# A nanobody against a STAS/SEC14 domain: acidic loops beside an aromatic helix

The site on this STAS/SEC14 domain-containing protein from Chryseobacterium posed a mixed chemical problem. A helix bearing tyrosines and aliphatic side chains lay beside loops rich in aspartate and glutamate. Covering nonpolar surface is generally favorable, but taking water away from a carboxylate is costly unless a polar partner replaces it.

All structures and binding effects described here were predicted by computation, and none was measured in a laboratory.

Target sequence: MITILNDAPENVAAFNATGEINREDFDNLVIPHVRNKVEKFDELNYLLYLDTDFTNTDVKSWLKSSLSEINNISHYNRAAIVSNDNEIQKFTDIPGFSNFKFFPKDNVYNALYWCNNGNEPEYKE

Starting nanobody: QLQLVESGGGLVQAGGSMRLSCAASRNSGSILIGWHRQAPGKQRELVAKIFDVFIHYADSVKGRFTISRDNTKNTVYLQMNSLKVEDTAVYYCAAFTFDSPGPYWGQGTQVTVSS

The predicted pose of the binder on its target:
């Protein structure tokens, strides 16, 4: 299930992914929200918080496909993946994507701050 | 400027309960809010924090303390149950925003747990 992080900065399209990820949530919630942010701000800052137990290559394929579809709407300015999953943190080969960062789950504020501002805050949470 | 006002501290017997409040001068929904505490002779430590759906507790308070938020009042609460003498401290509310390097601190509220 994918839900919007409503408390994220206005210029960040931010989502929480929990449990099973389905195409309906992506098509009906993620894509429209991303389109609205690009329309309002004329740029795309994207954040995905992964609160799910991904144990196979399906996650890696899903991340590549979803980021490709989002990038077709607008080239993202900054993109962040927030996860404590070691396999996701090792996932560094996303062809055609620059300005992309991974953050641990206890750093979700730093990830959102970076998406919003382009720098990380001095203060560690 | 963001302003934080703590309330609800005081004296309580061990095993008792107390609720702290942190009122923010603007919408707390776009702000990471944390409770910290400082006991005499100790360093300030994180107790609990809340941002959107994400909640974190220090190991020492898990199962006894509950952080919650009421966006209609721009207020974050710390419900403290099964209080111990070791919970005696000044409790501080801290806020982190996205438009400033922060943090913003409240003035603190004393919590004293008597045996």
């Amino acid at each position: 299930m994918i839900t919007i992080l409503n408390d994220a900065p206005e210029n960040v399209a931010a989502f929480n992914a929990t449990g099973e990820i389905n195409r309906e949530d992506f098509d009906n919630l993620v894509i429209p929200h991303v389109r609205n942010k690009v329309e309002k701000f004329d740029e795309l800052n994207y954040l995905l918080y992964l609160d799910t137990d991904f144990t196979n290559t399906d996650v890696k394929s899903w991340l590549k496909s979803s980021l490709s579809e989002i990038n077709n709407i607008s080239h993202y300015n900054r993109a962040a993946i927030v996860s404590n999953d070691n396999e996701i943190q090792k996932f560094t080969d996303i062809p055609g994507f620059s300005n992309f960062k991974f953050f641990p789950k206890d750093n979700v504020y730093n990830a959102l701050y970076w998406c919003n501002n382009g720098n990380e805050p001095e203060y560690k949470e | 400027q963001l302003q934080l006002v703590e309330s609800g501290g005081g004296l309580v017997q061990a095993g008792g309960s107390m609720r702290l409040s942190c009122a923010a001068s603007r919408n707390s929904g776009s702000i990471l809010i944390g409770w910290h505490r400082q006991a005499p002779g100790k360093q300030r430590e994180l107790v609990a924090k809340i941002f959107d759906v994400f909640i974190h507790y220090a190991d020492s308070v898990k199962g006894r303390f509950t952080i919650s938020r009421d966006n209609t009042k721009n207020t974050v609460y710390l419900q403290m149950n099964s209080l111990k003498v070791e919970d005696t401290a000044v409790y501080y509310c801290a806020a982190f925003t996205f438009d400033s390097p922060g943090p913003y601190w409240g003035q603190g509220t004393q919590v004293t747990v008597s045996s």

Numbering runs sequentially along each chain, without an antibody scheme. Target residues are identified as such, and all others belong to the binder. Each round modified the baseline, meaning the best design up to that point.

## CDR1 and the neighboring phenylalanines

In round 1, G29R and L32Q together boosted predicted binding, and the pair entered the baseline. Both lay in CDR1. Glutamine kept the leucine's packing against target Y109 and added a hydrogen bond to target E125. Glycine had grazed target D7, whereas arginine found no lasting partner. The new hydrogen bond was a plausible explanation, but neither substitution was tested alone.

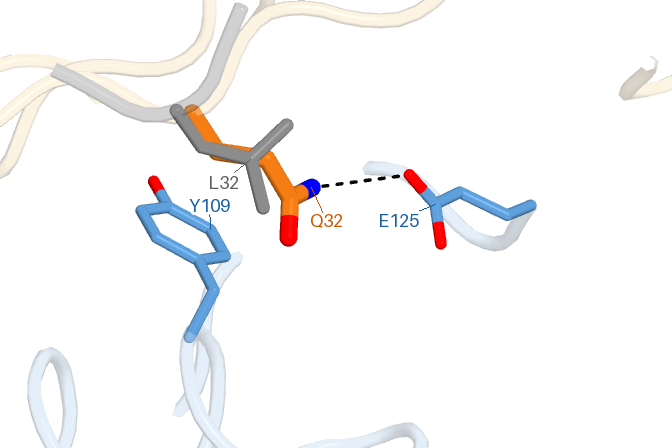
L32Q beside target Y109 and E125, with the old side chain gray, the new one orange and target residues blue. Dashes in these pictures mark polar contacts in a single prediction; the description keeps to bonds found in a majority of the models.

Against that baseline, F51R in round 2 was predicted to lose heavily on binding, and it was dropped. The CDR2 phenylalanine had rested against target D7 and L112; with arginine, the complex could not be modelled reliably. A positive charge might seem suited to the aspartate, but it was probably a poor replacement for a ring lying against leucine.

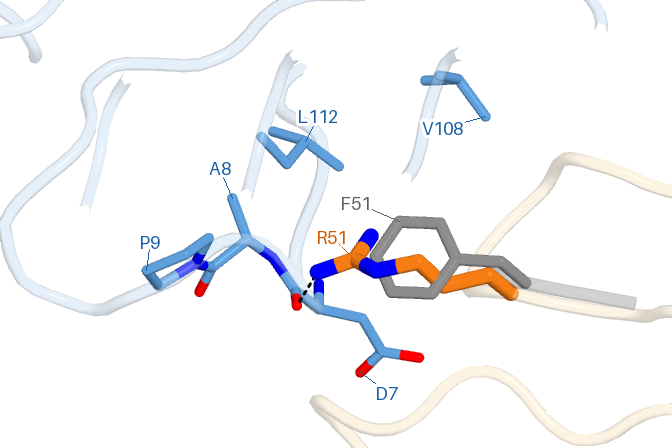
F51R with target D7, A8, P9, V108 and L112.

Round 3 combined Q32L with F96E, which weakened predicted affinity, so neither was kept. Leucine still met target Y109 but gave up the hydrogen bond to target E125. In CDR3, glutamate retained contact with target Y109 and Y123 and hydrogen-bonded to the latter. However, target E125 lost both its packing with position 96 and its salt bridge to binder K49, suggesting that another acid was unwelcome there.

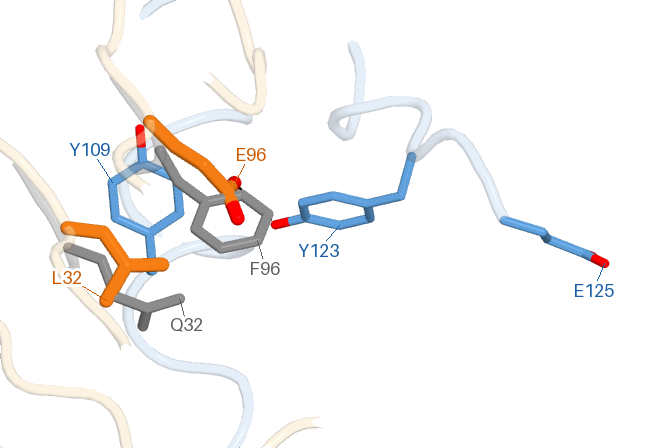
F96E and Q32L near target Y109, Y123 and E125.

With S28L in place in round 4, computed binding rose, and the leucine was carried forward. Serine had made no stable contact, and leucine only brushed target D7. Nearby, R29 gained a hydrogen bond to the backbone of target N6, and the backbone of binder S30 gained one to target D7. The benefit may therefore have come from how CDR1 was positioned.

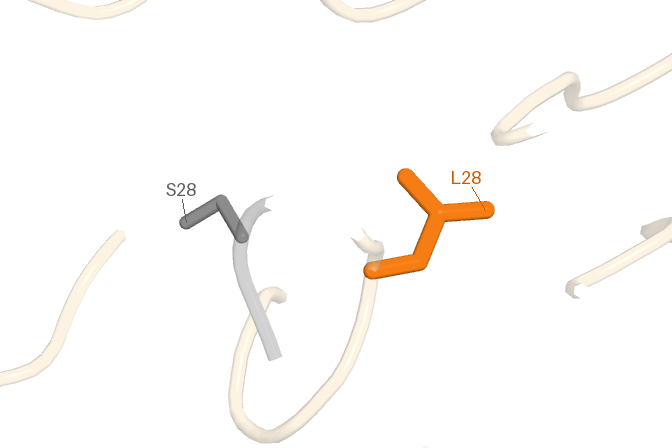
S28L, with the old binder laid onto the new pose and no target residue close enough to draw.

In round 5, the modelled grip of the R29A and Q32M variant was about as tight as before, and the baseline stood. Alanine lost the hydrogen bond to target N6, while methionine packed against target Y109 and E125 without glutamine's hydrogen bond. Binder D52 gained bonds to the backbone of target N6 and D7, which may have compensated.

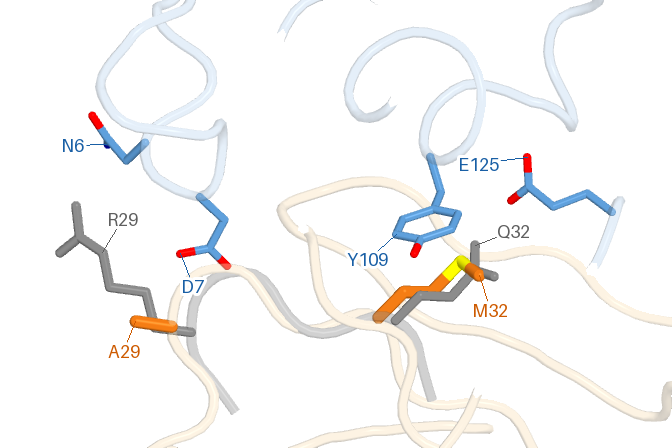
Q32M and R29A with target N6, D7, Y109 and E125.

## CDR2 and the target's N-terminal loop

Round 6, S30K with F51D, was predicted to be strongly affinity-reducing and was discarded. S30 had hydrogen-bonded to target D7, and F51 had lain against target D7, Y109 and L112. No dependable binding arrangement emerged for the variant. Putting a carboxylate beside an acid and a leucine was a likely cause, though the lysine could have contributed.

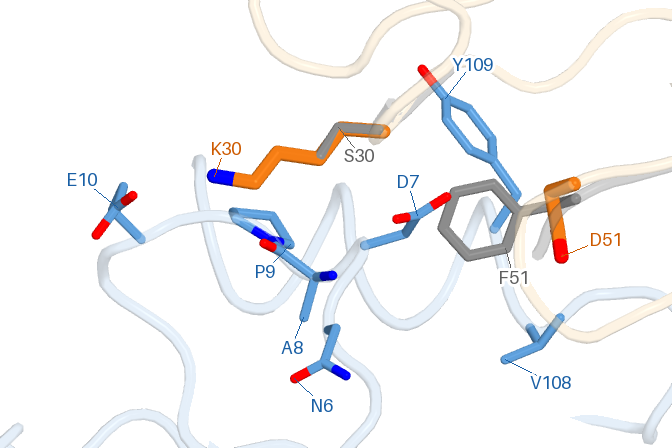
F51D and S30K, laid onto the earlier design's pose, with target N6 through E10, V108 and Y109.

In round 7, D52K and P101H reduced predicted binding and were set aside. Lysine replaced a like-charge approach to target D7 with a salt bridge and added contacts with target L5 and N6. In CDR3, however, histidine lost the proline's packing and backbone hydrogen bond with target E122. Two CDR1 interactions with target N6 and D7 also disappeared, as did the bridge from K49 to target E125. These losses apparently outweighed the better charge pairing.

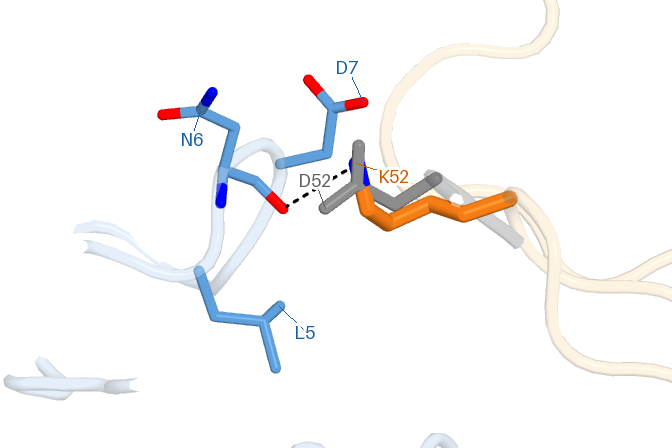
D52K beside target L5, N6 and D7.

## Side chains around the target helix

Against the baseline, F51P with F96S in round 8 was a heavy predicted loss and went no further. F51 had covered target D7, Y109 and L112, and F96 had met target Y109 and Y123. Without those rings the nanobody could not be placed with confidence. Lost packing was a reasonable explanation, and proline may also have distorted CDR2.

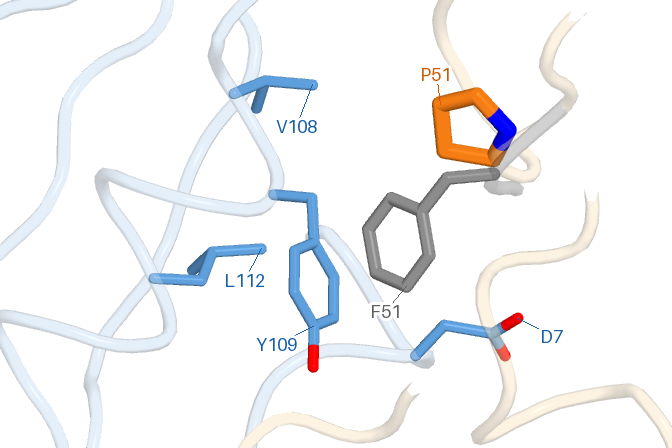
F51P, laid onto the earlier design's pose, with target D7, V108, Y109 and L112.

Round 9 tried F96A alone, which weakened computed affinity and was not retained. Alanine still touched target Y109 but no longer reached target Y123. Although R29 gained a salt bridge to target E10, the result suggested that position 96 needed enough bulk to span both tyrosines.

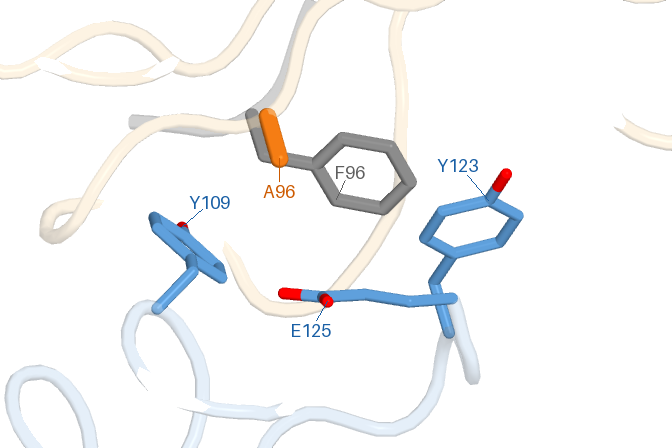
F96A with target Y109, Y123 and E125.

With F54V and S100V in place in round 10, predicted binding rose, and both joined the baseline. In CDR2, V54 kept the packing against target Y49 and V108 but released target L5, which binder D52 now contacted. F51 reached target A8, and S30 formed a backbone-to-backbone hydrogen bond with target D7. In CDR3, position 100 lost its backbone bond to target Y113 and only skimmed the helix. A smaller residue at 54 may have let the binder settle against the target's N-terminal loop.

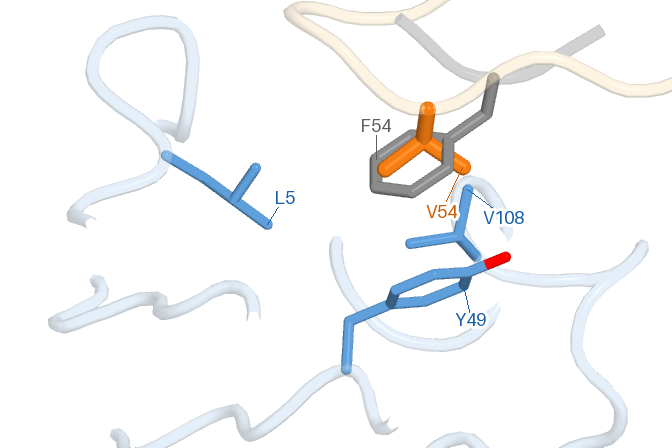
F54V with target L5, Y49 and V108.

## The salt bridges

In round 11, the R29K and K49R variant had a looser predicted grip, leaving the baseline unchanged. K29 preserved the salt bridge to target E10 and added a hydrogen bond to the backbone of target N6. R49, in CDR2, preserved the bonds to target D106 and E125 and added packing against the latter. The contacts did not explain the decline.

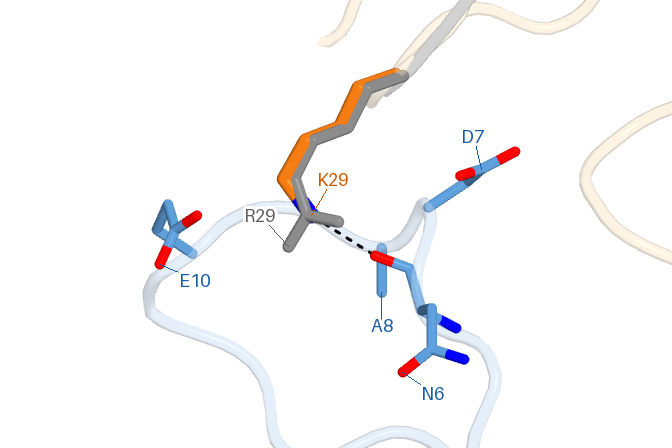
R29K near target N6, D7, A8 and E10.

## CDR3 and CDR2 between helix and loop

Round 12 paired L28I with F98P, which was computed to be strongly affinity-reducing and was rejected. Isoleucine lost only a glancing contact with target D7. In CDR3, proline kept the backbone hydrogen bonds to target N116 and N117 and still met target P9 and L112, but it lost target Y109 and Y113. Binder Q32 also came away from target Y109. Missing aromatic packing seemed the likelier cause.

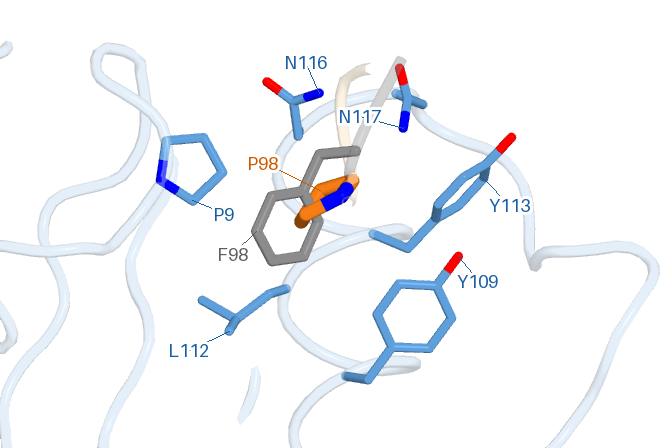
F98P among target P9, Y109, L112, Y113, N116 and N117.

In round 13, R29M and F51A sharply reduced predicted binding, and neither was kept. The pair removed the charge that bridged to target E10 and the ring that covered target D7, A8 and L112, leaving no trustworthy model of the complex. Since losing R29 had been tolerated in round 5, suspicion fell mainly on F51A.

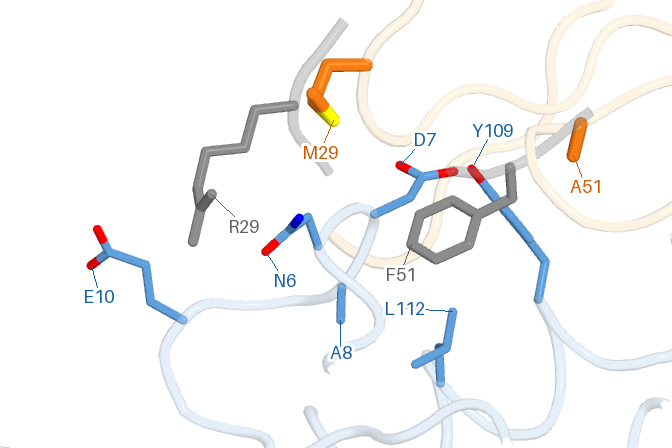
F51A and R29M with target N6, D7, A8, E10, Y109 and L112.

Compared with the baseline, D52H in round 14 was predicted to lose on binding and was dropped. Histidine stayed against target L5 and hydrogen-bonded to target D7, but lacked the aspartate's bonds to the backbone of target N6 and D7. F51 also lost target A8. As in round 7, the compact aspartate seemed to fit this loop better than a larger residue, despite the neighboring negative charge.

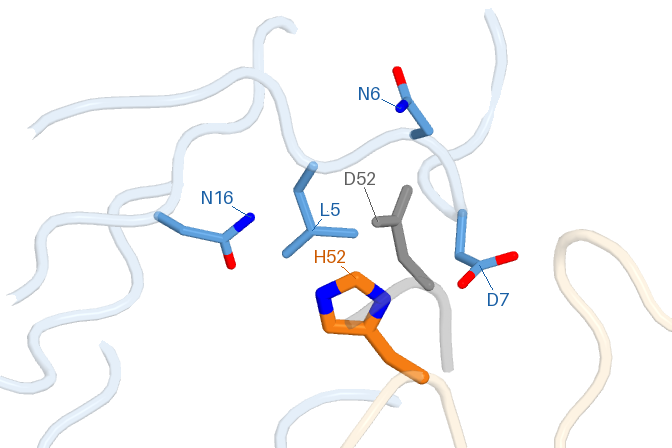
D52H beside target L5, N6, D7 and N16.

Round 15 introduced F98H, which greatly weakened modelled affinity and was discarded. Histidine retained only target P9, losing the packing against target Y109, L112 and Y113 and the backbone bonds to target N116 and N117. A smaller, more polar ring apparently could not seat CDR3 on this hydrophobic surface.

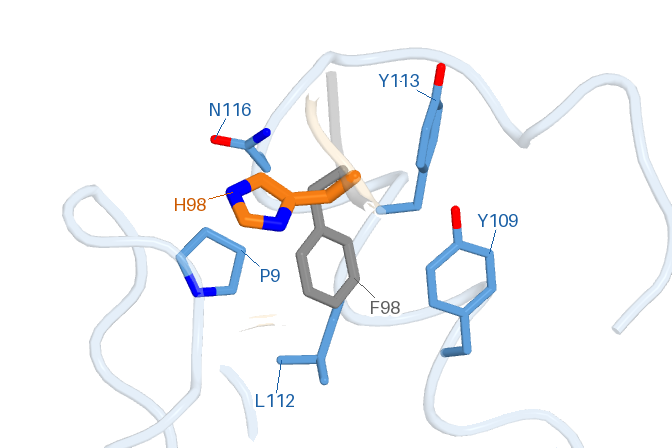
F98H with target P9, Y109, L112, Y113 and N116.

With F51L and F96P in place in round 16, predicted binding fell steeply, and the baseline held. Leucine kept target L112 but lost target D7 and A8, while proline kept target Y109 and Y123 but lost target E125. Nonpolar character alone seemed insufficient, though the effects of shape and backbone constraint could not be separated.

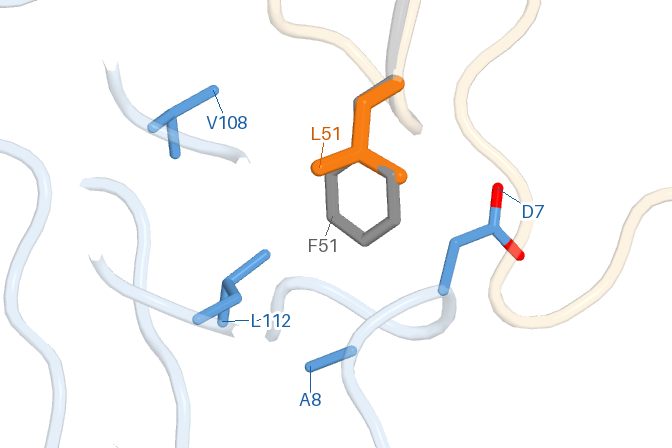
F51L with target D7, A8, V108 and L112.

In round 17, the V100S variant's computed grip was about the same as before, so valine stayed. Either side chain only grazed target Y109 and Y113. Because this reversion left V54 in place, it pointed to F54V as the source of the gain in round 10.

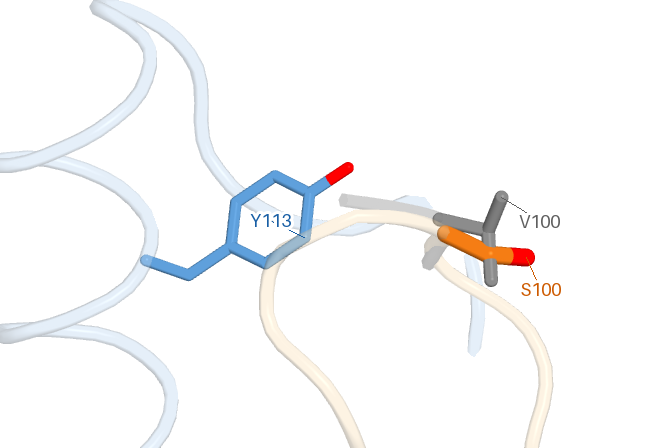
V100S beside target Y113.

## The interface as a whole

The best design came from round 10 and carried S28L, G29R, L32Q, F54V and S100V. It was predicted to bind far better than the starting nanobody, with a confidently modelled interface.

Final nanobody: QLQLVESGGGLVQAGGSMRLSCAASRNLRSIQIGWHRQAPGKQRELVAKIFDVVIHYADSVKGRFTISRDNTKNTVYLQMNSLKVEDTAVYYCAAFTFDVPGPYWGQGTQVTVSS

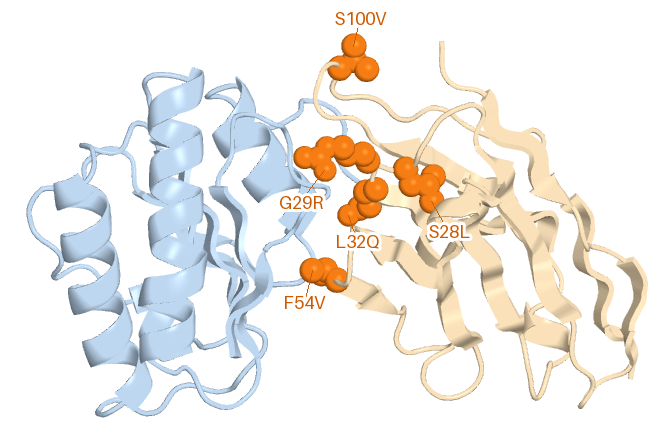
The final complex, with the target pale blue, the binder pale orange and side chains that differ from the start as orange spheres.

The predictions favored a core of phenylalanines: F51 against target D7, A8 and L112, F96 across target Y109 and Y123, and F98 between target P9 and the helix. Every variant that replaced one of them fared worse. At position 54, by contrast, valine was preferred to phenylalanine.

Around that core, the favored design met the target's acids with polar partners: R29 at target E10, framework R69 at target D7, and K49 and Q32 at target E125. Positions 29 and 32 tolerated a joint change to alanine and methionine, and position 100 accepted serine or valine. Leucine was favored over serine at 28, and aspartate was the best residue tried at 52. The predictions argued against shrinking the core rings, making them polar or charged, or pursuing a new salt bridge at the expense of existing packing and backbone hydrogen bonds.